User: The target is the calycin-like domain-containing protein from Bacteroides heparinolyticus, and the binder is a 63-residue minibinder.
Target sequence: MIPAAKSIAGSYKGDIKCVVGKSESTFENIAFSLAAPNDATVDITVGTFGNPPMAVPAFTVKGVKVTGTDGAYALPATEFSGTTDAGKKYSGTLQGTFAQEKLIVQIKLQYGAMPMPLICTFTGMKQK
Starting binder sequence: NQAIINAFLYFAQNYEDADDKTAEKIFRYALKVVDQVEDEEEKEMYKKKLNEFVREIEEKRRQ

In silico complex, binder last:
């Protein structure tokens, strides 16, 4: 039996839909990388998205729990915070699901001096 | 439309560290994008949030 975290570890490509208030934008071909340093959690690296010079730089959410069995997994909500290489503070909550090689991750992101949080939904397929 | 998201991301990355002249330009740019929103209720909500956040930053700068 392969542990839940190791079952979903890997590279993903997909779309991230971002919402502020009633405004919505979708960014395509975004990379998510899931590393499983142990059997129970993954570290998720969110690839940069957005249009330069307004792009959100890549960041990693560590210690995301993975639960479930038999190819259907859940990522219960994980709170995170950090600082980008450029010194911008960020924080938020990440949660998601995995089934049939598809990863769906919802992130509520407070990034830098944003007046309102960015509500993001990633939908992507595991890469071979 | 990406206009609001782009304006707020630009603001998020650049406003806090800008000198007074540049900060004013960044704020005016964000307000200009907000003024283009057709729905008046939505426009006022964005204006309120932007102004509240600017006020908080400017209070911190005085400390």
């Amino acid at each position: 039996m392969i542990p839940a975290a190791k079952s979903i570890a890997g590279s993903y490509k997909g779309d991230i839909k971002c919402v502020v208030g009633k405004s919505e934008s979708t960014f395509e071909n975004i990379a998510f990388s899931l590393a499983a340093p142990n059997d129970a959690t993954v570290d998720i690296t969110v690839g940069t998205f957005g249009n330069p010079p307004m792009a959100v730089p890549a960041f990693t959410v560590k210690g995301v729990k993975v639960t479930g069995t038999d190819g259907a997994y859940a990522l219960p909500a994980t709170e995170f915070s950090g600082t980008t290489d450029a010194g911008k503070k960020y924080s938020g909550t990440l949660q998601g699901t995995f089934a049939q090689e598809k990863l769906i991750v919802q992130i509520k992101l407070q990034y830098g001096a944003m007046p309102m949080p960015l509500i993001c939904t990633f939908t992507g397929m595991k890469q071979k | 439309n990406q206009a609001i998201i782009n304006a707020f991301l630009y603001f998020a990355q650049n406003y806090e560290d800008a000198d007074d002249k540049t900060a004013e330009k960044i704020f005016r740019y964000a307000l200009k994008v907000v003024d283009q929103v057709e729905d008046e209720e939505e426009k006022e909500m964005y204006k309120k949030k932007l102004n509240e956040f600017v006020r908080e930053i400017e209070e911190k700068r005085r400390q």
The structures discussed here, like the verdicts on binding, are computed from models of the two chains together, not measured.
The first candidate combines I5E and E16D. Ile5, on the binder's first helix, sits against the target's Val20, Ser23, Glu24 and Ser25, while Glu16 only grazes the target's Ala113. Does this pair weaken or strengthen binding to the target?

Advisor: It is predicted to weaken it, so the start remains the running best. Neither new side chain gets a reliable placement in the model. Glu5 puts a negative charge where a greasy side chain was, close to the target's own Glu24, which may be part of the problem.

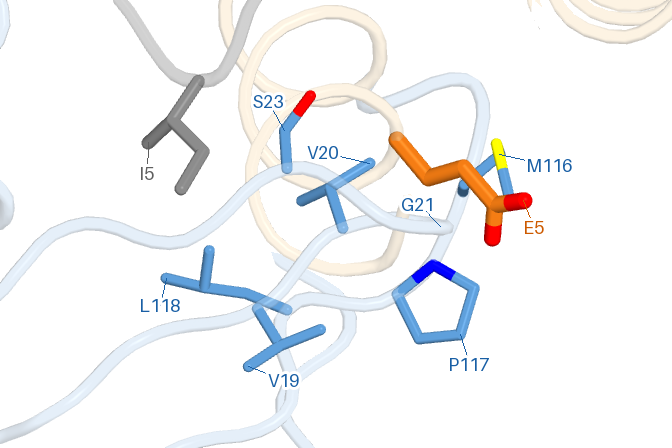
I5E beside the target's Val20, Ser23 and Leu118, with the old side chain in gray, the new one in orange and the target's residues in blue. Only one of the repeated predictions is pictured each time, with dashes for its possible hydrogen bonds; a bond that most other predictions lack is treated as absent in the text.

User: Next, Q2Y with A12F. Gln2, in the loop before helix 1, rests on the target's Ser25. Ala12 nestles among the target's Tyr111, Ala113 and Met114, and its backbone hydrogen-bonds to the backbone of Ala113. Where does this candidate land relative to the running best?

Advisor: Below it, by prediction, and neither change is kept. The model can't place Tyr2 or Phe12 with confidence. Phe is far larger than Ala, so crowding at position 12 is a plausible cause, though Q2Y could share the blame.

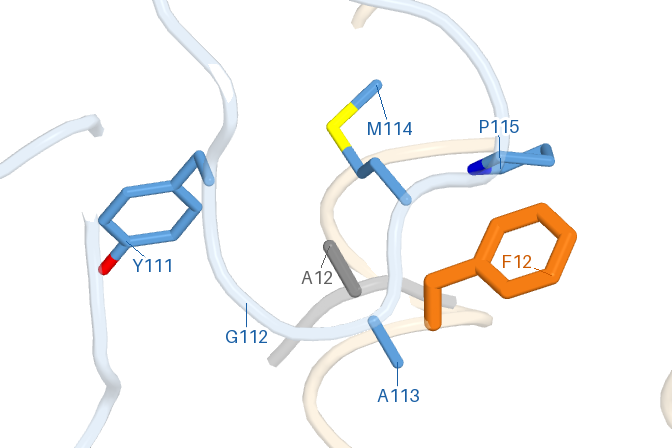
A12F beside the target's Tyr111, Ala113 and Met114.

User: What about A12N with Y46F? Tyr46, on helix 3, hydrogen-bonds through its side chain to the target's backbone at Val20, Lys22 and Ser23, bonds to Ser23's side chain too, and packs against Val20 and Met116. Would you tell me where this candidate stands in terms of binding the target?

Advisor: Behind the running best, the model predicts, so the start stays in place. Asn12 and Phe46 both lack a dependable pose. Phe has no hydroxyl, so it cannot replace Tyr46's hydrogen bonds; that may contribute, but Asn12 changed at the same time.

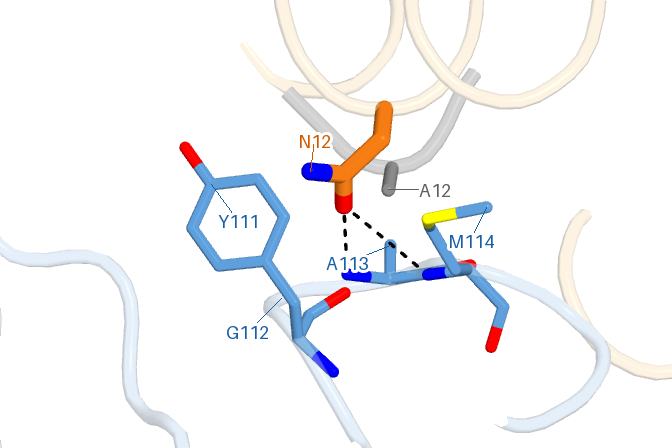
A12N beside the target's Tyr111, Ala113 and Met114.

User: How would I5L together with Y46S change the interaction? The old residues are the same Ile5 and Tyr46, with the contacts already described.

Advisor: It would be expected to weaken it, and the start is still the one to beat. Again, neither new residue is placed reliably. Leu is about as greasy as Ile, whereas Ser is much smaller than Tyr and has no ring, so Y46S looks the likelier culprit. The pair doesn't prove it.

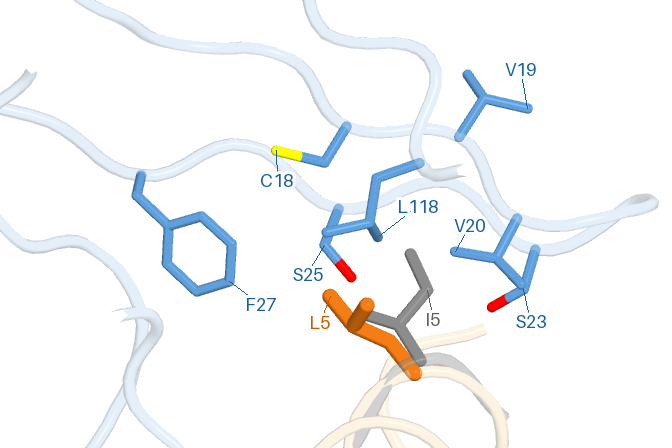
I5L beside the target's Val20, Ser23, Phe27 and Leu118.

User: Now I5F with K49A. Lys49, on helix 3, lies against the target's Met116. We're deciding which designs to keep, so should this candidate bind the target worse than the running best?

Advisor: No, it is predicted to bind far better, and it becomes the running best, carrying Phe5 and Ala49. Phe5 now packs against the target's Cys18, Phe27, Phe49, Gly50 and Leu118, and Ala49 touches Pro115 and Met116. Nearby, Asn6 gains a hydrogen bond to the target's Asn51. A large aromatic side chain among greasy neighbours probably helps, though K49A came along with it.

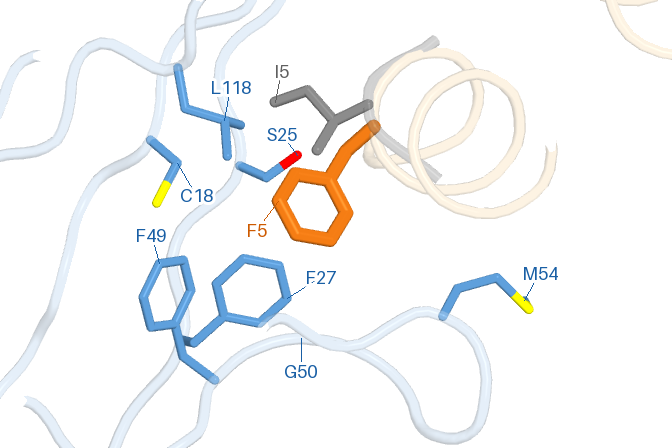
I5F beside the target's Cys18, Phe27, Phe49, Gly50 and Leu118.

User: On that design, take I4T with Q13M. Ile4 packs on the target's Val20 and Ser23. Gln13's side chain hydrogen-bonds to the target's backbone at Pro53 and Ala55 and lies on Tyr111, while its own backbone bonds to Lys88. Does the pair weaken or strengthen binding?

Advisor: It weakens it greatly, according to the prediction, so both changes are dropped. Thr4 hardly reaches Ser23. Met13 packs on Met54, Ala55 and Tyr111 and keeps the backbone bond to Lys88, but its side chain can't replace Gln's hydrogen bonds. Lost grease at 4 and lost polar contacts at 13 may both matter.

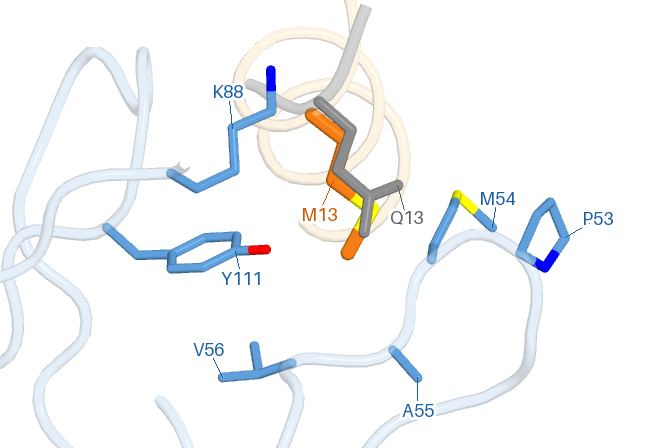
Q13M beside the target's Pro53, Ala55, Lys88 and Tyr111.

User: Where does L9V with Y46L land? Leu9 packs on the target's Met54, Ala55, Val56, Tyr111 and Met114. Tyr46 still hydrogen-bonds to the backbone of Val20, Lys22 and Ser23, and touches Met116.

Advisor: On par with the running best in the predictions, which gives no reason to replace it. Val9 keeps only Met54 and Ala55, and Leu46 makes just faint contact with Val20 and Met116. Elsewhere, Ala12 regains its backbone bond to Ala113 and Gln13 gains a hydrogen bond to Tyr111. Those gains may offset the losses.

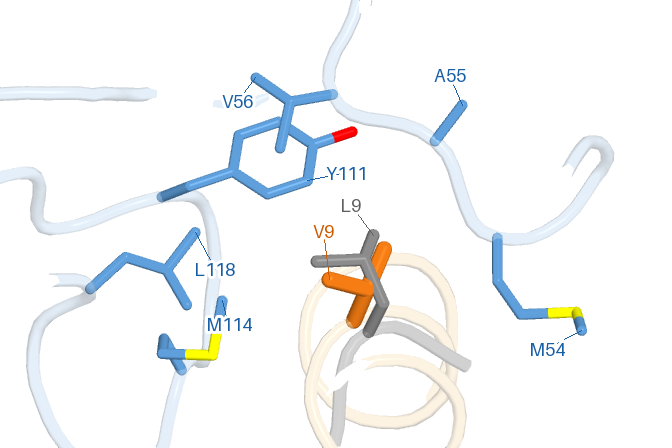
L9V beside the target's Met54, Ala55, Val56, Tyr111 and Met114.

User: The next candidate has I4Q and A12G. Ile4 covers the target's Val20 and Ser23; Ala12 packs on Tyr111, Ala113 and Met114. Where does it stand relative to the running best?

Advisor: Far behind, as modelled, so Ile4 and Ala12 stay. Gln4 hydrogen-bonds to Ser23 but leaves Val20. Gly12 regains the backbone bond to Ala113, yet has no side chain to pack. Trading greasy contact for polarity or empty space is a likely reason, with the two effects inseparable.

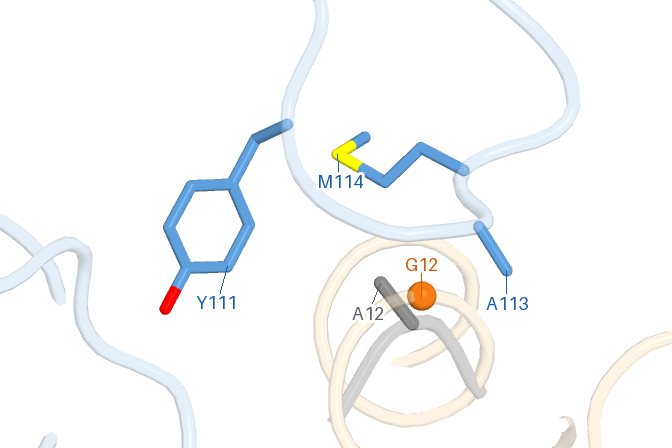
A12G beside the target's Tyr111, Ala113 and Met114.

User: How would F8L with L50Q change the interaction? Phe8 packs on the target's Val20, Met114, Pro115 and Met116, and Leu50, on helix 3, on Pro115.

Advisor: It would weaken it severely, by prediction, and the running best is unchanged. Neither replacement has a trustworthy pose. Leu is smaller than Phe and lacks its ring, and Gln is polar where Leu50 met a proline, so either could reduce greasy contact.

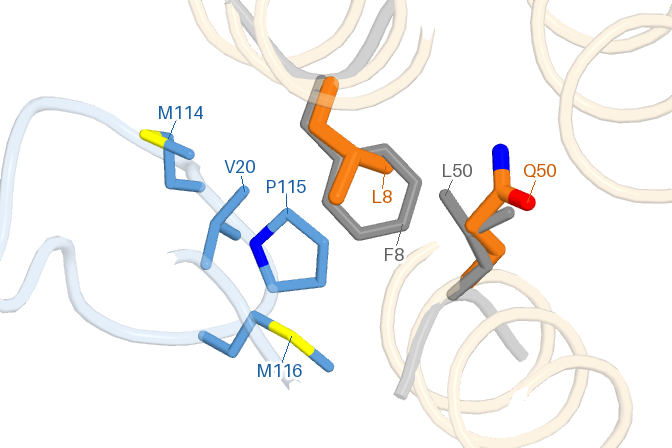
F8L and L50Q beside the target's Val20, Met114, Pro115 and Met116.

User: Here L9V returns, paired with E58R. Leu9 has the same five target neighbours as before; Glu58, on helix 3, has no steady contact with the target. Should this candidate bind worse than the running best?

Advisor: No, it is predicted to bind better, so Val9 and Arg58 join the running best. Val9 again touches Met54 and Ala55, and the gains at Ala12 and Gln13 reappear. Arg58 still meets nothing steadily. The contacts don't explain the advantage over the earlier L9V pairing, and the credit can't be divided.

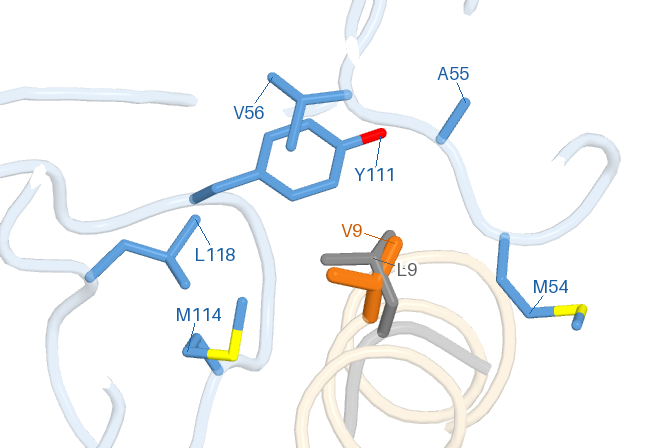
L9V beside the target's Met54, Ala55, Val56, Tyr111 and Met114.

User: Does E42L with L50E weaken or strengthen binding? Glu42, on helix 3, sits by the target's Lys22, and Leu50 by Pro115.

Advisor: It is predicted to weaken it, and neither change is carried forward. Leu42 moves to Met116, while Glu50 has no steady contact. Asp39 picks up Lys22, but Ala12 loses its backbone bond to Ala113 and Gln13 its bond to Tyr111. Losing the greasy contact at 50 may contribute.

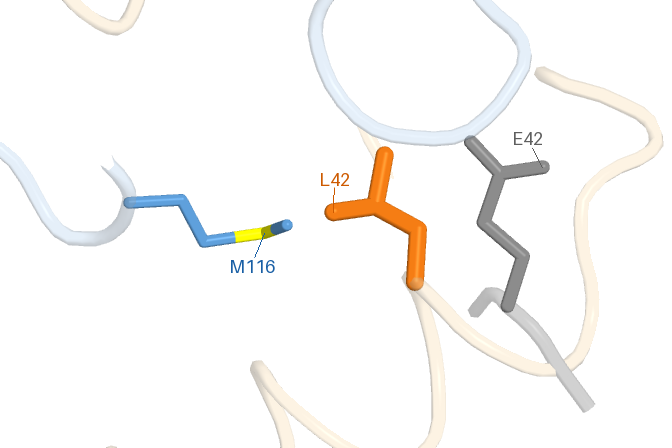
E42L beside the target's Met116, with the old binder laid onto the new pose.

User: Where does Y29A with E42N land? Tyr29, on helix 2, has no steady target contact, and Glu42 packs on Lys22.

Advisor: Level with the running best, the model suggests, so that design stays. Asn42 still packs on Lys22, and Ala29 touches nothing steadily, as before. A polar side chain beside Lys22 may be enough without the negative charge.

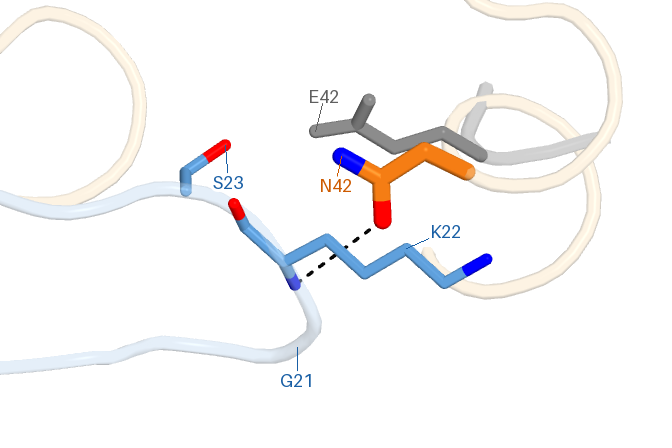
E42N beside the target's Gly21, Lys22 and Ser23.

User: Consider F11L with A12Q. Phe11 packs on the target's Ala113 and Pro115; Ala12 has its usual three neighbours and the backbone bond to Ala113. Where does this candidate stand?

Advisor: Behind the running best, by prediction, and both changes are set aside. Leu11 keeps only Pro115. Gln12's side chain hydrogen-bonds to the backbone of Ala113 and Met114, but Asn6 loses its bond to Asn51 and Val9 its contact with Ala55. The bulkier Gln may disturb its surroundings, though F11L could also be responsible.

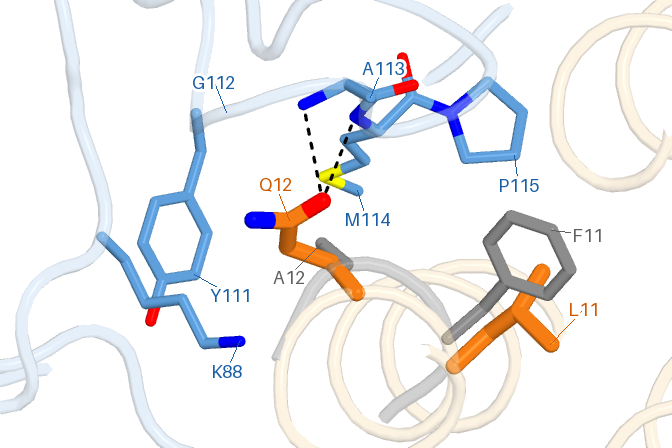
A12Q and F11L beside the target's Tyr111, Ala113, Met114 and Pro115.

User: How would F5W with F8L change things? Phe5 packs on the target's Cys18, Ser25, Phe27, Phe49, Gly50 and Leu118, and Phe8 on Val20, Pro115 and Met116.

Advisor: It would be expected to weaken binding, so both Phe residues remain. Trp5 keeps most of those neighbours, adds Val56 and hydrogen-bonds to Met54's backbone. Leu8 touches Val20 and Met114 but loses Pro115 and Met116. The smaller side chain at 8 seems the likelier weakness, though not an isolated one.

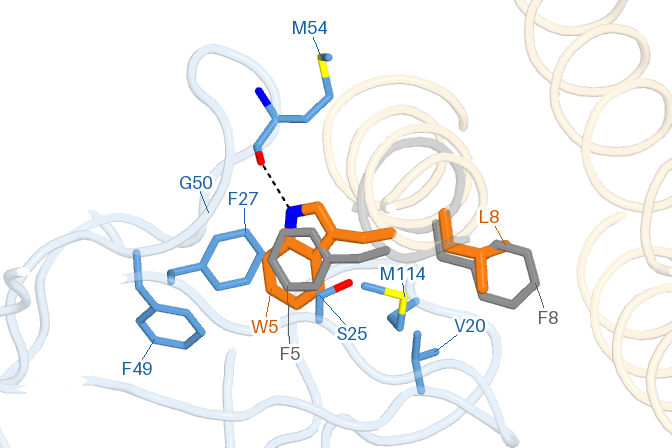
F5W and F8L beside the target's Val20, Phe27, Phe49, Met54 and Met114.

User: I4V with Q13N is a gentler pair. Ile4 packs on the target's Val20 and Ser23. Gln13's side chain bonds to the backbone of Pro53 and Ala55 and to Tyr111, and its backbone to Lys88. Should this candidate bind worse than the running best?

Advisor: Yes, worse, according to the prediction, so it isn't adopted. Val4 and Asn13 keep the same listed contacts, so these don't explain the drop. Gln2 and Asn6 do both lose hydrogen bonds to the target's Asn51, which may be part of it.

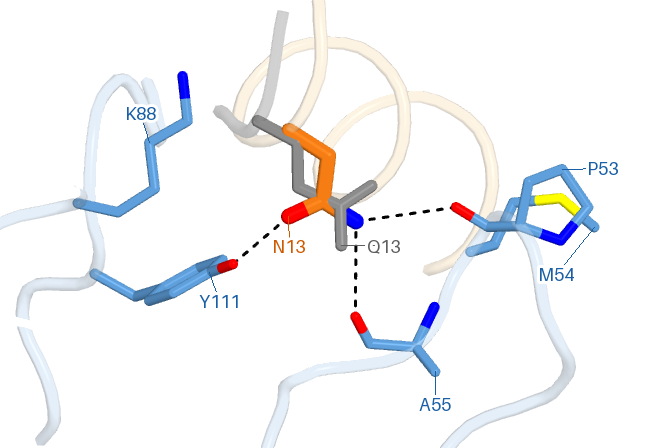
Q13N beside the target's Pro53, Ala55, Lys88 and Tyr111.

User: Does Q2S with F53K weaken or strengthen binding? Gln2 packs on the target's Ser25 and Phe27 and hydrogen-bonds to Thr26's backbone and to Asn51. Phe53, on helix 3, packs on Ala113.

Advisor: It strengthens it by a wide margin, by prediction, and Ser2 and Lys53 enter the running best. Ser2 hydrogen-bonds to Ser25 and Asn51, and Lys53 packs on Ala113 and Pro115. Yet Ala12's backbone bond and one of Gln13's are lost, so the contacts don't account for so large a gain, nor show which change drives it.

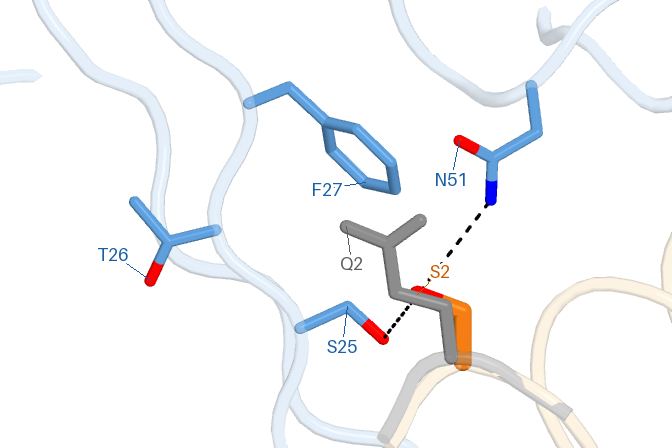
Q2S beside the target's Ser25, Thr26, Phe27 and Asn51.

User: And Q13D with E16M? Gln13's side chain bonds to Ala55's backbone and to Tyr111, its backbone to Lys88; Glu16 packs on Ala113. Where does that candidate land?

Advisor: On par with the running best, as predicted, so Gln13 and Glu16 stay. Asp13 loses the bond to Ala55 but keeps those to Tyr111 and Lys88, and Met16 still packs on Ala113. Asp's negative charge near the positive Lys88 may compensate for the lost bond.

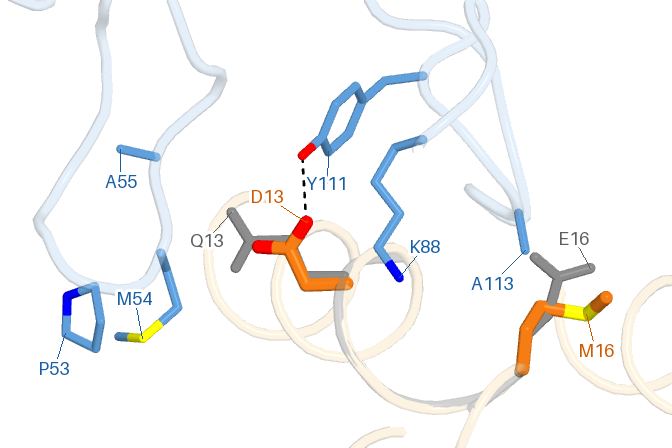
Q13D and E16M beside the target's Ala55, Lys88, Tyr111 and Ala113.

User: Which design is the overall best, and what does this target want from a binder?

Advisor: The overall best is the starting design plus I5F, K49A, L9V, E58R, Q2S and F53K, predicted to bind far better than the start.
Best binder sequence: NSAIFNAFVYFAQNYEDADDKTAEKIFRYALKVVDQVEDEEEKEMYKKALNEKVREIREKRRQ

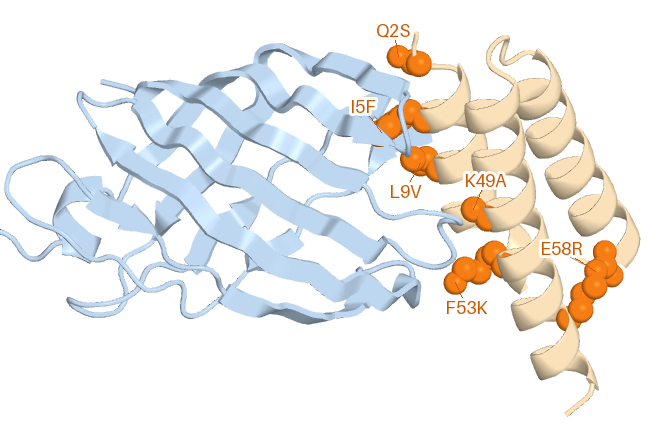
The whole complex, with the target in pale blue, the binder in pale orange and the side chains that differ from the start as orange spheres.

The predictions favor a greasy first helix with a few well-placed polar groups. Position 5 favors a large aromatic side chain: Phe packs among the target's Cys18, Phe27, Phe49, Gly50 and Leu118, and Trp also fits there, though its candidate ranked lower alongside F8L. Keep Phe at 8, against Val20 and Met114 to Met116; both candidates with Leu there fell behind, each with a partner change. Keep Ile at 4, since Thr, Gln and even Val appeared only in weaker candidates. Position 12 favors small Ala: Phe, Asn, Gln and Gly all came with losses.

Position 13 favors a polar side chain that can bond near Ala55 and Tyr111. Gln is the safe choice, Asp held level, and Met and Asn came in weaker pairs. At 46, Tyr's hydrogen bonds around Val20 to Ser23 are worth keeping, although Leu held level beside L9V. Position 42 tolerates Glu or Asn by Lys22, and 50 is best left as Leu. Small Ser at 2, Ala at 49 and Lys at 53 all belong to the best design, but their separate contributions remain unknown.

Avoid a negative charge at 5, bulk at 12, and polar replacements at 4 or 50. Most of these changes were tested in pairs, so each lesson is a lead to test, not a settled rule.